Mutations in a nanobody modelled against HupF

The target was the hydrogenase assembly protein HupF from a Candidatus Aenigmatarchaeota archaeon, possibly one domain of it: MCLSKPQKVLEVKGKRVLIEFEGAKKLVRSPFPVKKNDYVLCQNNVVVQKISKKTAMEMIREWKEMNQWIQKQK

The starting nanobody was: QVQLVESGGGPVEAGGSLRLSCAASGRGVIIIFMAWFRQAPGKEREFLSVLSLTYGMPSIADSVKGRFTMSRDPAKITVYLQMNGLKPEDTAVYYCAAYYQLLSPSGTTRTYKTDWGQGTQVTVSS

Predicted structure:
Amino acid sequence: MCLSKPQKVLEVKGKRVLIEFEGAKKLVRSPFPVKKNDYVLCQNNVVVQKISKKTAMEMIREWKEMNQWIQKQK
Amino acid sequence: QVQLVESGGGPVEAGGSLRLSCAASGRGVIIIFMAWFRQAPGKEREFLSVLSLTYGMPSIADSVKGRFTMSRDPAKITVYLQMNGLKPEDTAVYYCAAYYQLLSPSGTTRTYKTDWGQGTQVTVSS
């Protein structure tokens, strides 16, 4: 399970938060406030960290670079 | 260049556990991510796990998910591979690898390189 990709908050429904990455959507819990369009990191269906959009984009780029690197090493 | 030193390998009985360590060091480098691979005799090298040191983003191969876990020491550039439920087919040399950036003296040119450790042998007896 690859859990390190940033997820975008689409909707907040009380303590539950709808998040998305590349079209895949998931409901998770958040122990702290988040807003629509925030970027978050999750672990075990729980929001663990809020991150900036800039950081989220850098993490997504590094995630892709990491996967490409792995393929080159096989 | 980055020096990588693996440790923690050795003989272990089937069903047992081992924790491998890889300590990284180097001057003039920024280590971006570190990874574990293994290679058994006569087989191609197999990816096991990778961790971003910049952002803490882990990934683990499906073949070992649930049995192996990668982690890091936040105080130093050391990564670990916790291996549980070991099987004879896990017998291999386990390698640590780092993907890193060399900075030029001016700081304007970025060169990316990969370095590998010497490997540590894991032998799982039945």

The site was a helical stretch of the target, acidic around Glu58, Glu62 and Glu65 and hydrophobic around Met59, Trp63, Met66, Trp69 and Ile70. The nanobody's CDR2 covered the end near target Glu58 and Glu62, CDR1 and CDR3 converged on target Trp69, and the framework reached target Ile70 and Gln73. All structures and binding outcomes here were predicted from modelled interfaces, and none was measured.

Residues are numbered sequentially along each chain, with no antibody scheme. Every mutation was in the nanobody, and each mutant was compared with the working design, the best so far.

The first mutant was A35M+V50A+Y55F. Ala35 in CDR1 had rested on target Trp69, and in CDR2 Val50 had touched target Met66 and Ile70 while Tyr55 hydrogen-bonded to target Glu58. Predicted binding was weaker. Met35 still met Trp69, but Ala50 no longer reached Ile70, Phe55 lacked the hydroxyl for Glu58, and framework Arg45 lost its bond to the target's Gln73 backbone. Any of these losses could have contributed.

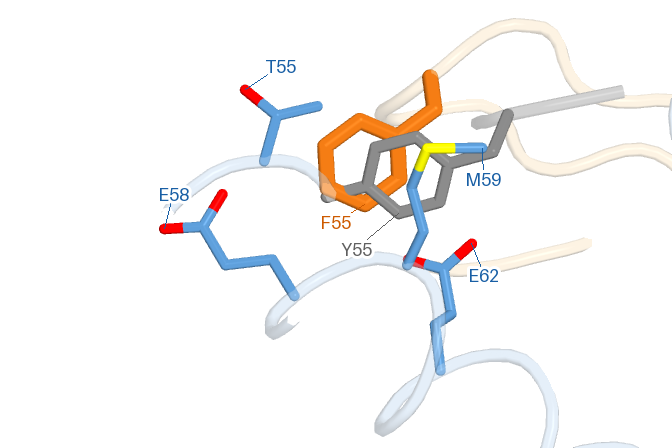
Y55F beside target Thr55, Glu58, Met59 and Glu62, with the old side chain gray, the new one orange and target residues blue. In every panel, a dashed line is a polar contact in that particular model; the text follows the consensus of the predictions, so the two can differ.

Y55F+M57W+S59A lay wholly in CDR2. Tyr55 and Met57 had both lain against target Met59 and Glu62, Met57 also against Trp63, while Ser59 had no lasting contact. The modelled interaction was about unchanged. Trp57 additionally reached target Leu3 and Ser4 and bonded to the Ser4 backbone. Either this offset the missing bond from position 55 to Glu58, or neither mattered much.

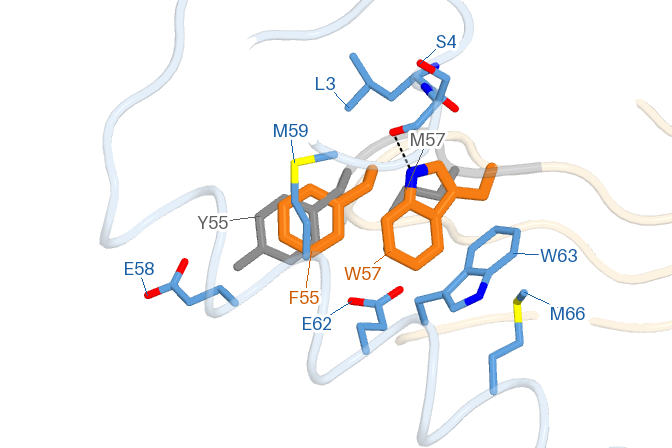
M57W and Y55F with target Leu3, Ser4, Glu58, Met59, Glu62 and Trp63.

F33V+M57K+S59I replaced the CDR1 ring lying on target Met66 and Trp69, along with the contacting Met57 and the free Ser59. This mutant was expected to be a far weaker binder. It could not be placed reliably on the target, so contacts offered no explanation and no single mutation could be blamed.

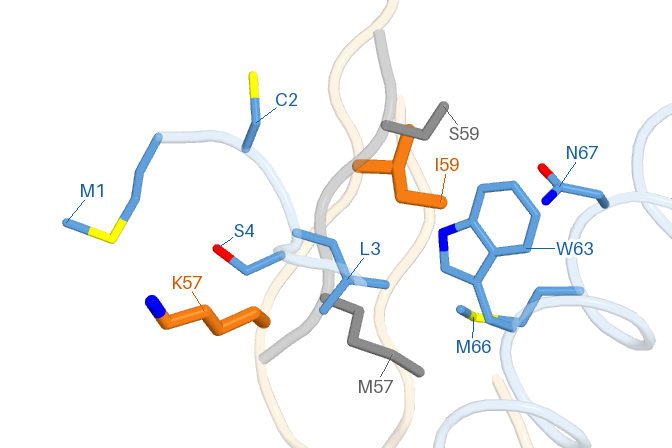
M57K and S59I near target Cys2, Leu3, Ser4, Trp63 and Met66.

V50K+M57Q put polar side chains where Val50 had met target Met66 and Ile70 and Met57 had met target Met59, Glu62 and Trp63. The predicted effect was negative. Lys50 kept the valine's contacts and bonded to target Asn67, while Gln57 touched only Ser4 and Met59. Holding a charge against hydrophobic surface may have cost more than the new bond returned.

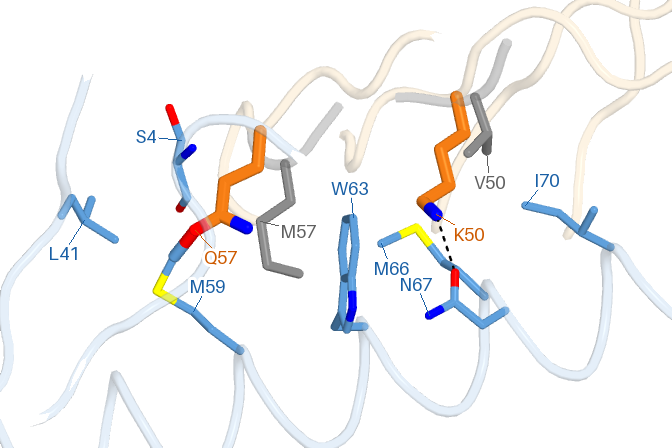
M57Q and V50K among target Ser4, Met59, Trp63, Met66, Asn67 and Ile70.

Y55I+T114L removed two hydroxyl-bearing residues, Tyr55 at target Glu58 and CDR3's Thr114, which had both touched and hydrogen-bonded to target Trp69. The modelled interaction got much weaker, and no dependable binding position emerged. Neither new side chain can form a hydrogen bond, so losing anchors at both ends of the site was a plausible cause.

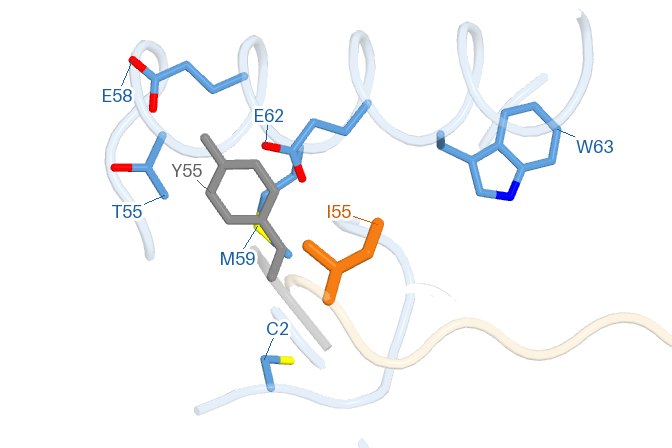
Y55I with target Thr55, Glu58, Met59 and Glu62.

S106G+T109V+Y112L changed CDR3 residues that had no persistent contact with the target. Predicted binding stayed about level. Leu112 grazed target Glu65, and the nanobody's Arg110 formed a salt bridge with that glutamate. The bridge brought no evident gain, perhaps because exposed charges are already well satisfied by water.

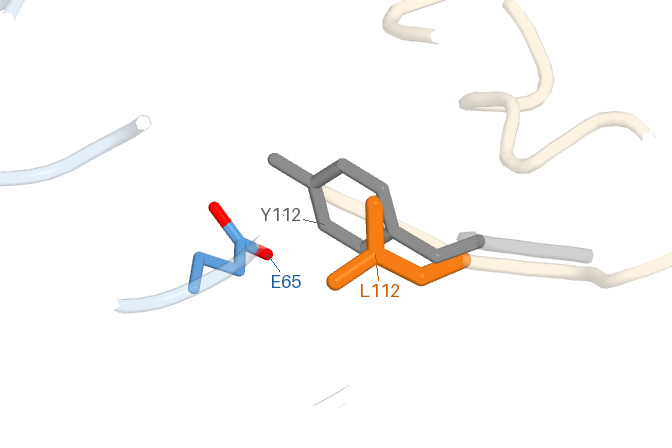
Y112L next to target Glu65.

In S52Y+Y99I, the outgoing Ser52 of CDR2 had hydrogen-bonded to target Glu62, and Tyr99 of CDR3 had bonded to target Glu65 while leaning on Trp69. The mutant was inferior by the score. Tyr52 kept the Glu62 bond, but Ile99 met Met66 and Trp69 with no bond to Glu65. The nanobody shifted, gaining contacts with target Cys2, Leu3 and Leu41 and losing others, including the bond from Tyr55 to Glu58. The extra bulk at position 52 may have displaced it.

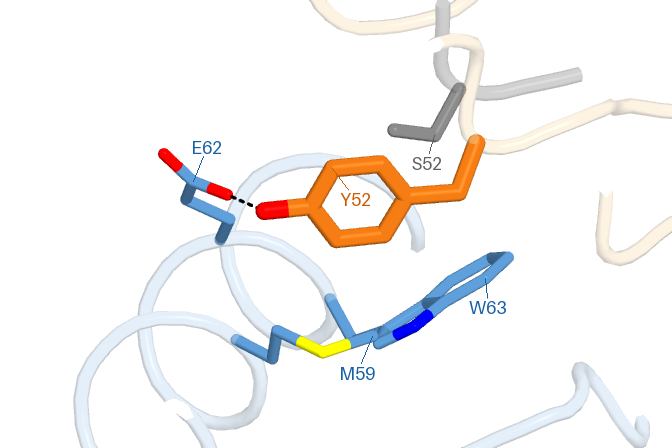
S52Y against target Met59, Glu62 and Trp63.

S52L+P58S altered the same Glu62-bonding serine and CDR2's Pro58, which had only brushed target Trp63. The predicted effect was neutral. Leu52 lay against target Glu62, Trp63 and Met66, and Ser58 touched target Cys2. Hydrophobic packing may have made up for the lost hydrogen bond.

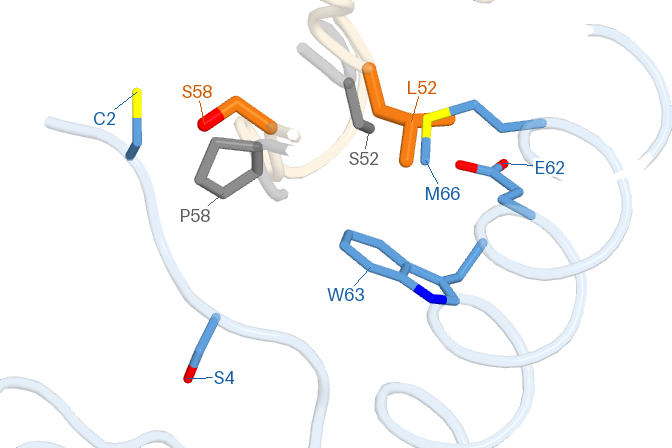
S52L and P58S with target Cys2, Ser4, Glu62, Trp63 and Met66.

M57N+P58D exchanged the methionine spanning target Met59, Glu62 and Trp63 and its lightly engaged neighbour, Pro58. By the score, the mutant roughly matched the working design. Asn57 touched only Trp63 but hydrogen-bonded to it, and Asp58 skimmed target Cys2 and Trp63. Position 57 apparently did not require a large hydrophobic residue.

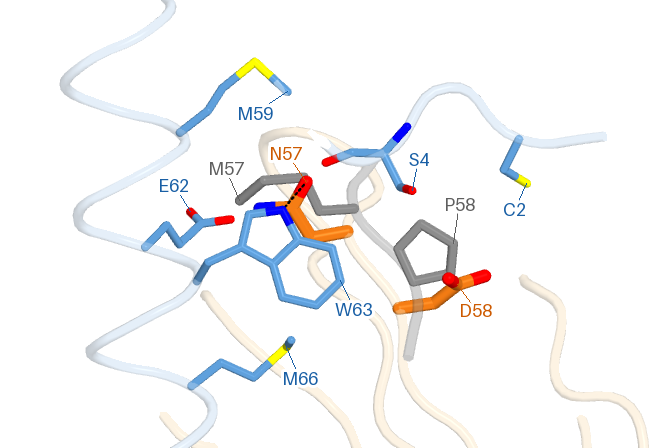
M57N and P58D near target Cys2, Met59, Glu62 and Trp63.

F33H+A97H placed histidines where Phe33 and CDR3's Ala97 had both contacted target Trp69. Predicted binding was far weaker, and the complex was too uncertain for contacts to be read. A ring in place of the small alanine might have crowded the tryptophan, though the mutations were not separated.

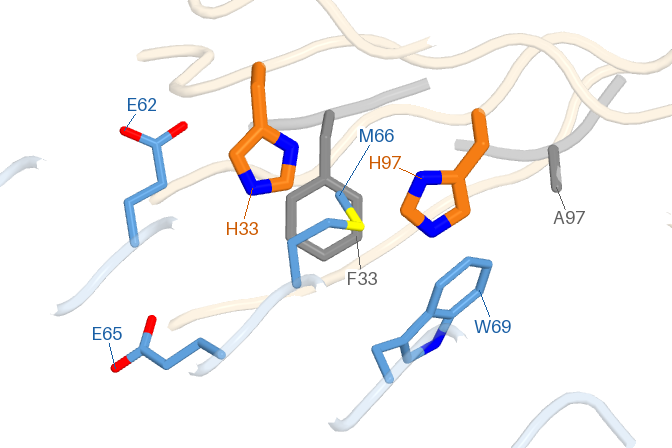
F33H and A97H around target Glu62, Glu65, Met66 and Trp69.

S59Y+Y99R+T114G changed the uninvolved Ser59 together with Tyr99 and Thr114, which had hydrogen-bonded to target Glu65 and Trp69 respectively. The modelled interaction got weaker. Arg99 formed a salt bridge with Glu65 and still touched Trp69, but Tyr59 and Gly114 made no stable contact, and framework Phe37 came away from Trp69. Thinner packing around the tryptophan probably outweighed the charge pair.

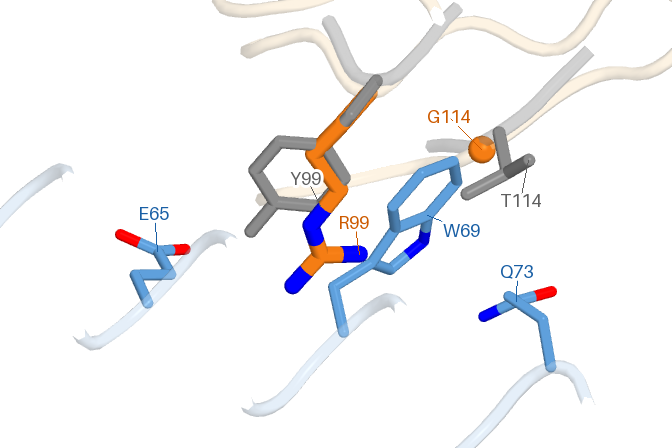
Y99R and T114G with target Glu65, Trp69 and Gln73.

F33Y+S52R added a hydroxyl to the ring on target Met66 and Trp69 and replaced the serine bonded to target Glu62. The result was expected to be a weaker binder. Tyr33 kept the ring's contacts, but Arg52 found no steady partner despite the nearby acids. The nanobody's Tyr55 switched its bond from Glu58 to Glu62, Ile32 left Glu62, and Phe37 left Trp69. Arginine may have fitted poorly in the serine's space.

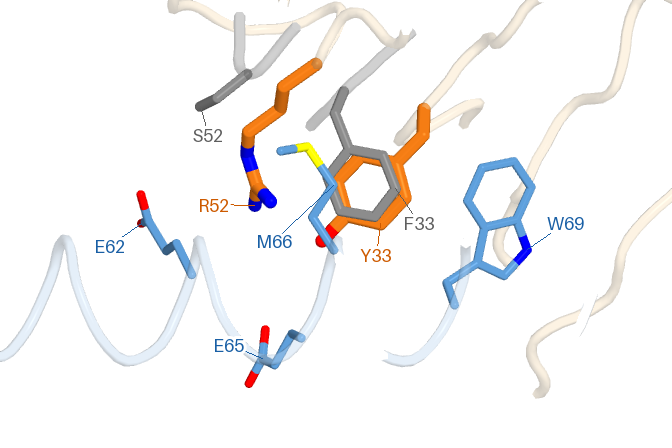
F33Y and S52R facing target Glu62, Glu65, Met66 and Trp69.

P58T+Y112T replaced the proline at the edge of target Trp63 and a CDR3 tyrosine with no regular contact. Predicted binding was stronger, and this mutant became the working design. Thr58 packed against target Cys2 and made a backbone-to-backbone hydrogen bond with Leu3. Thr112 stayed clear of the target, while Arg110 paired with target Glu65. That bridge had appeared before without benefit, making the backbone bond the likelier cause. Removing proline frees a backbone NH, but Ser58 and Asp58 had not made this bond, so threonine's branched shape may have helped position the loop.

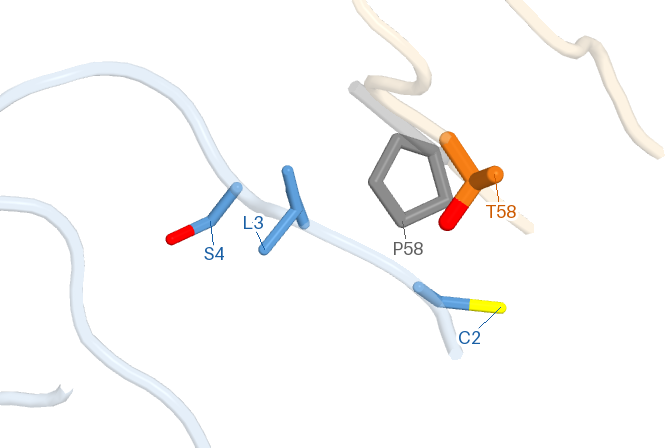
P58T alongside target Cys2, Leu3 and Ser4.

T54K+T109V+T112L was built on the new working design, in which CDR2's Thr54 hydrogen-bonded to target Glu62 and the other two threonines made no sustained contact. Predicted binding barely moved. Lys54 did not engage the target, Leu112 just reached target Glu65, and the Arg110 salt bridge disappeared. Both lost polar contacts therefore seemed dispensable.

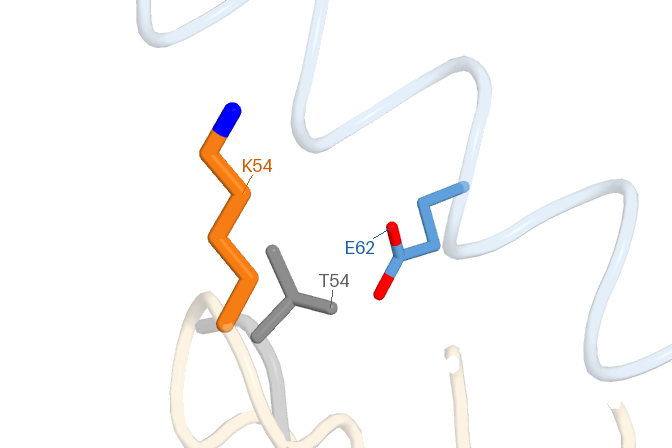
T54K near target Glu62.

T54Y+Y55M+T114I replaced the residues hydrogen-bonded to target Glu62, Glu58 and Trp69, in that order. The mutant was far inferior by the score and had no trustworthy placement. Since the Thr54 bond had just appeared expendable, suspicion fell on positions 55 and 114, echoing Y55I+T114L, although the bulky Tyr54 could also have interfered.

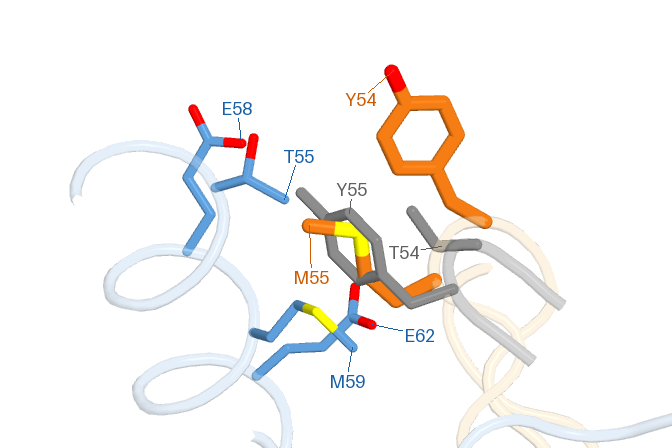
Y55M and T54Y by target Thr55, Glu58, Met59 and Glu62.

F33D+S52N+G107P changed the ring on target Met66 and Trp69, the serine bonded to target Glu62, and a CDR3 glycine without steady contact. The modelled interaction got stronger, and the mutations were carried into the working design. Asp33 still touched Met66 and Trp69, Asn52 kept the Glu62 bond, and Pro107 stayed off the target. The nanobody's Phe37, Phe47 and Val50 gained contacts with target Ile70, Lys74 and Trp69 respectively, while Thr54 lost its bond. The helix may have settled closer to the framework, but the contacts did not explain why aspartate suited this hydrophobic spot, and no mutation could be credited alone.

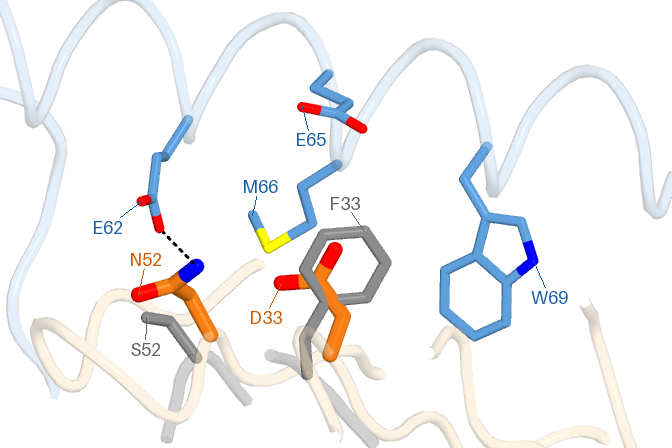
F33D and S52N with target Glu62, Glu65, Met66 and Trp69.

Y55R+A98D put charges in place of Tyr55, which had covered target Glu58, Met59 and Glu62, and CDR3's Ala98, which had only just touched target Trp69. The predicted effect was strongly negative, with no credible arrangement of the complex. Arginine may have been a poor substitute for the ring despite the neighbouring glutamates, or Asp98 may have disturbed the base of CDR3.

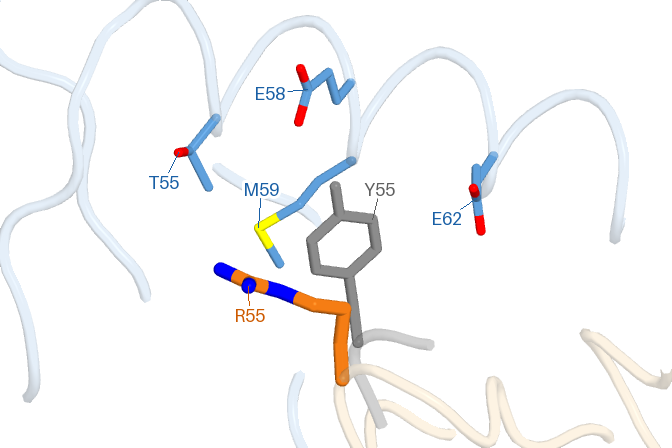
Y55R, with the mutant laid onto the working design's pose, beside target Thr55, Glu58, Met59 and Glu62.

The best design overall combined P58T+Y112T with F33D+S52N+G107P. Its predicted binding was much stronger than that of the starting nanobody, though confidence in the modelled interface was only moderate.

Its sequence was: QVQLVESGGGPVEAGGSLRLSCAASGRGVIIIDMAWFRQAPGKEREFLSVLNLTYGMTSIADSVKGRFTMSRDPAKITVYLQMNGLKPEDTAVYYCAAYYQLLSPSPTTRTTKTDWGQGTQVTVSS

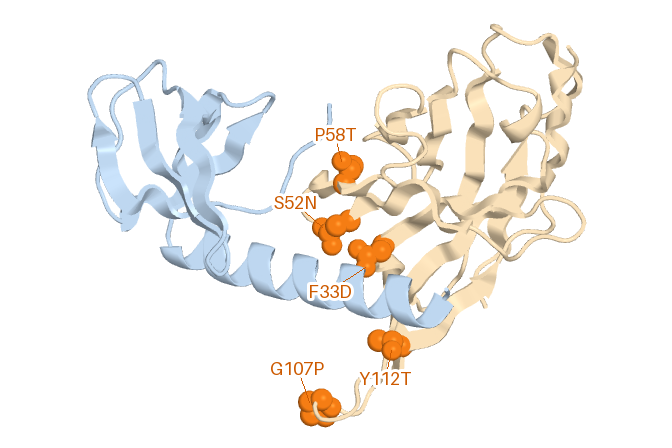
The final complex, with the target pale blue, the nanobody pale orange and the side chains that differ from the start shown as orange spheres.

The predictions favored a binder that enclosed target Trp69 and covered the adjoining Met66 and Ile70. On the nanobody, that meant small residues at 35 and 97, valine at 50, the framework phenylalanines at 37 and 47, tyrosine at 99 to bond with target Glu65, and threonine at 114 to bond with Trp69. Arg45 and Trp116 held target Gln73. Position 33 did not need a ring, since aspartate served in the best design.

In CDR2, the predictions favored an aromatic residue at 55, preferably tyrosine for target Glu58, and a compact residue at 52, with asparagine bonding to target Glu62 in the best design. Threonine at 58 extended the interface to the target's Leu3 backbone. Position 57 tolerated methionine, tryptophan or asparagine, and CDR3 positions 106, 107, 109 and 112 were permissive.

The predictions argued against nonaromatic residues at 55, losing Thr114 or Tyr99, tyrosine or arginine at 52, and crowding target Trp69. They also gave no support to adding positive charge simply because the helix is acidic, as no mutant introducing lysine or arginine improved predicted binding. Every mutant carried several mutations, so these preferences remain inferences from combinations.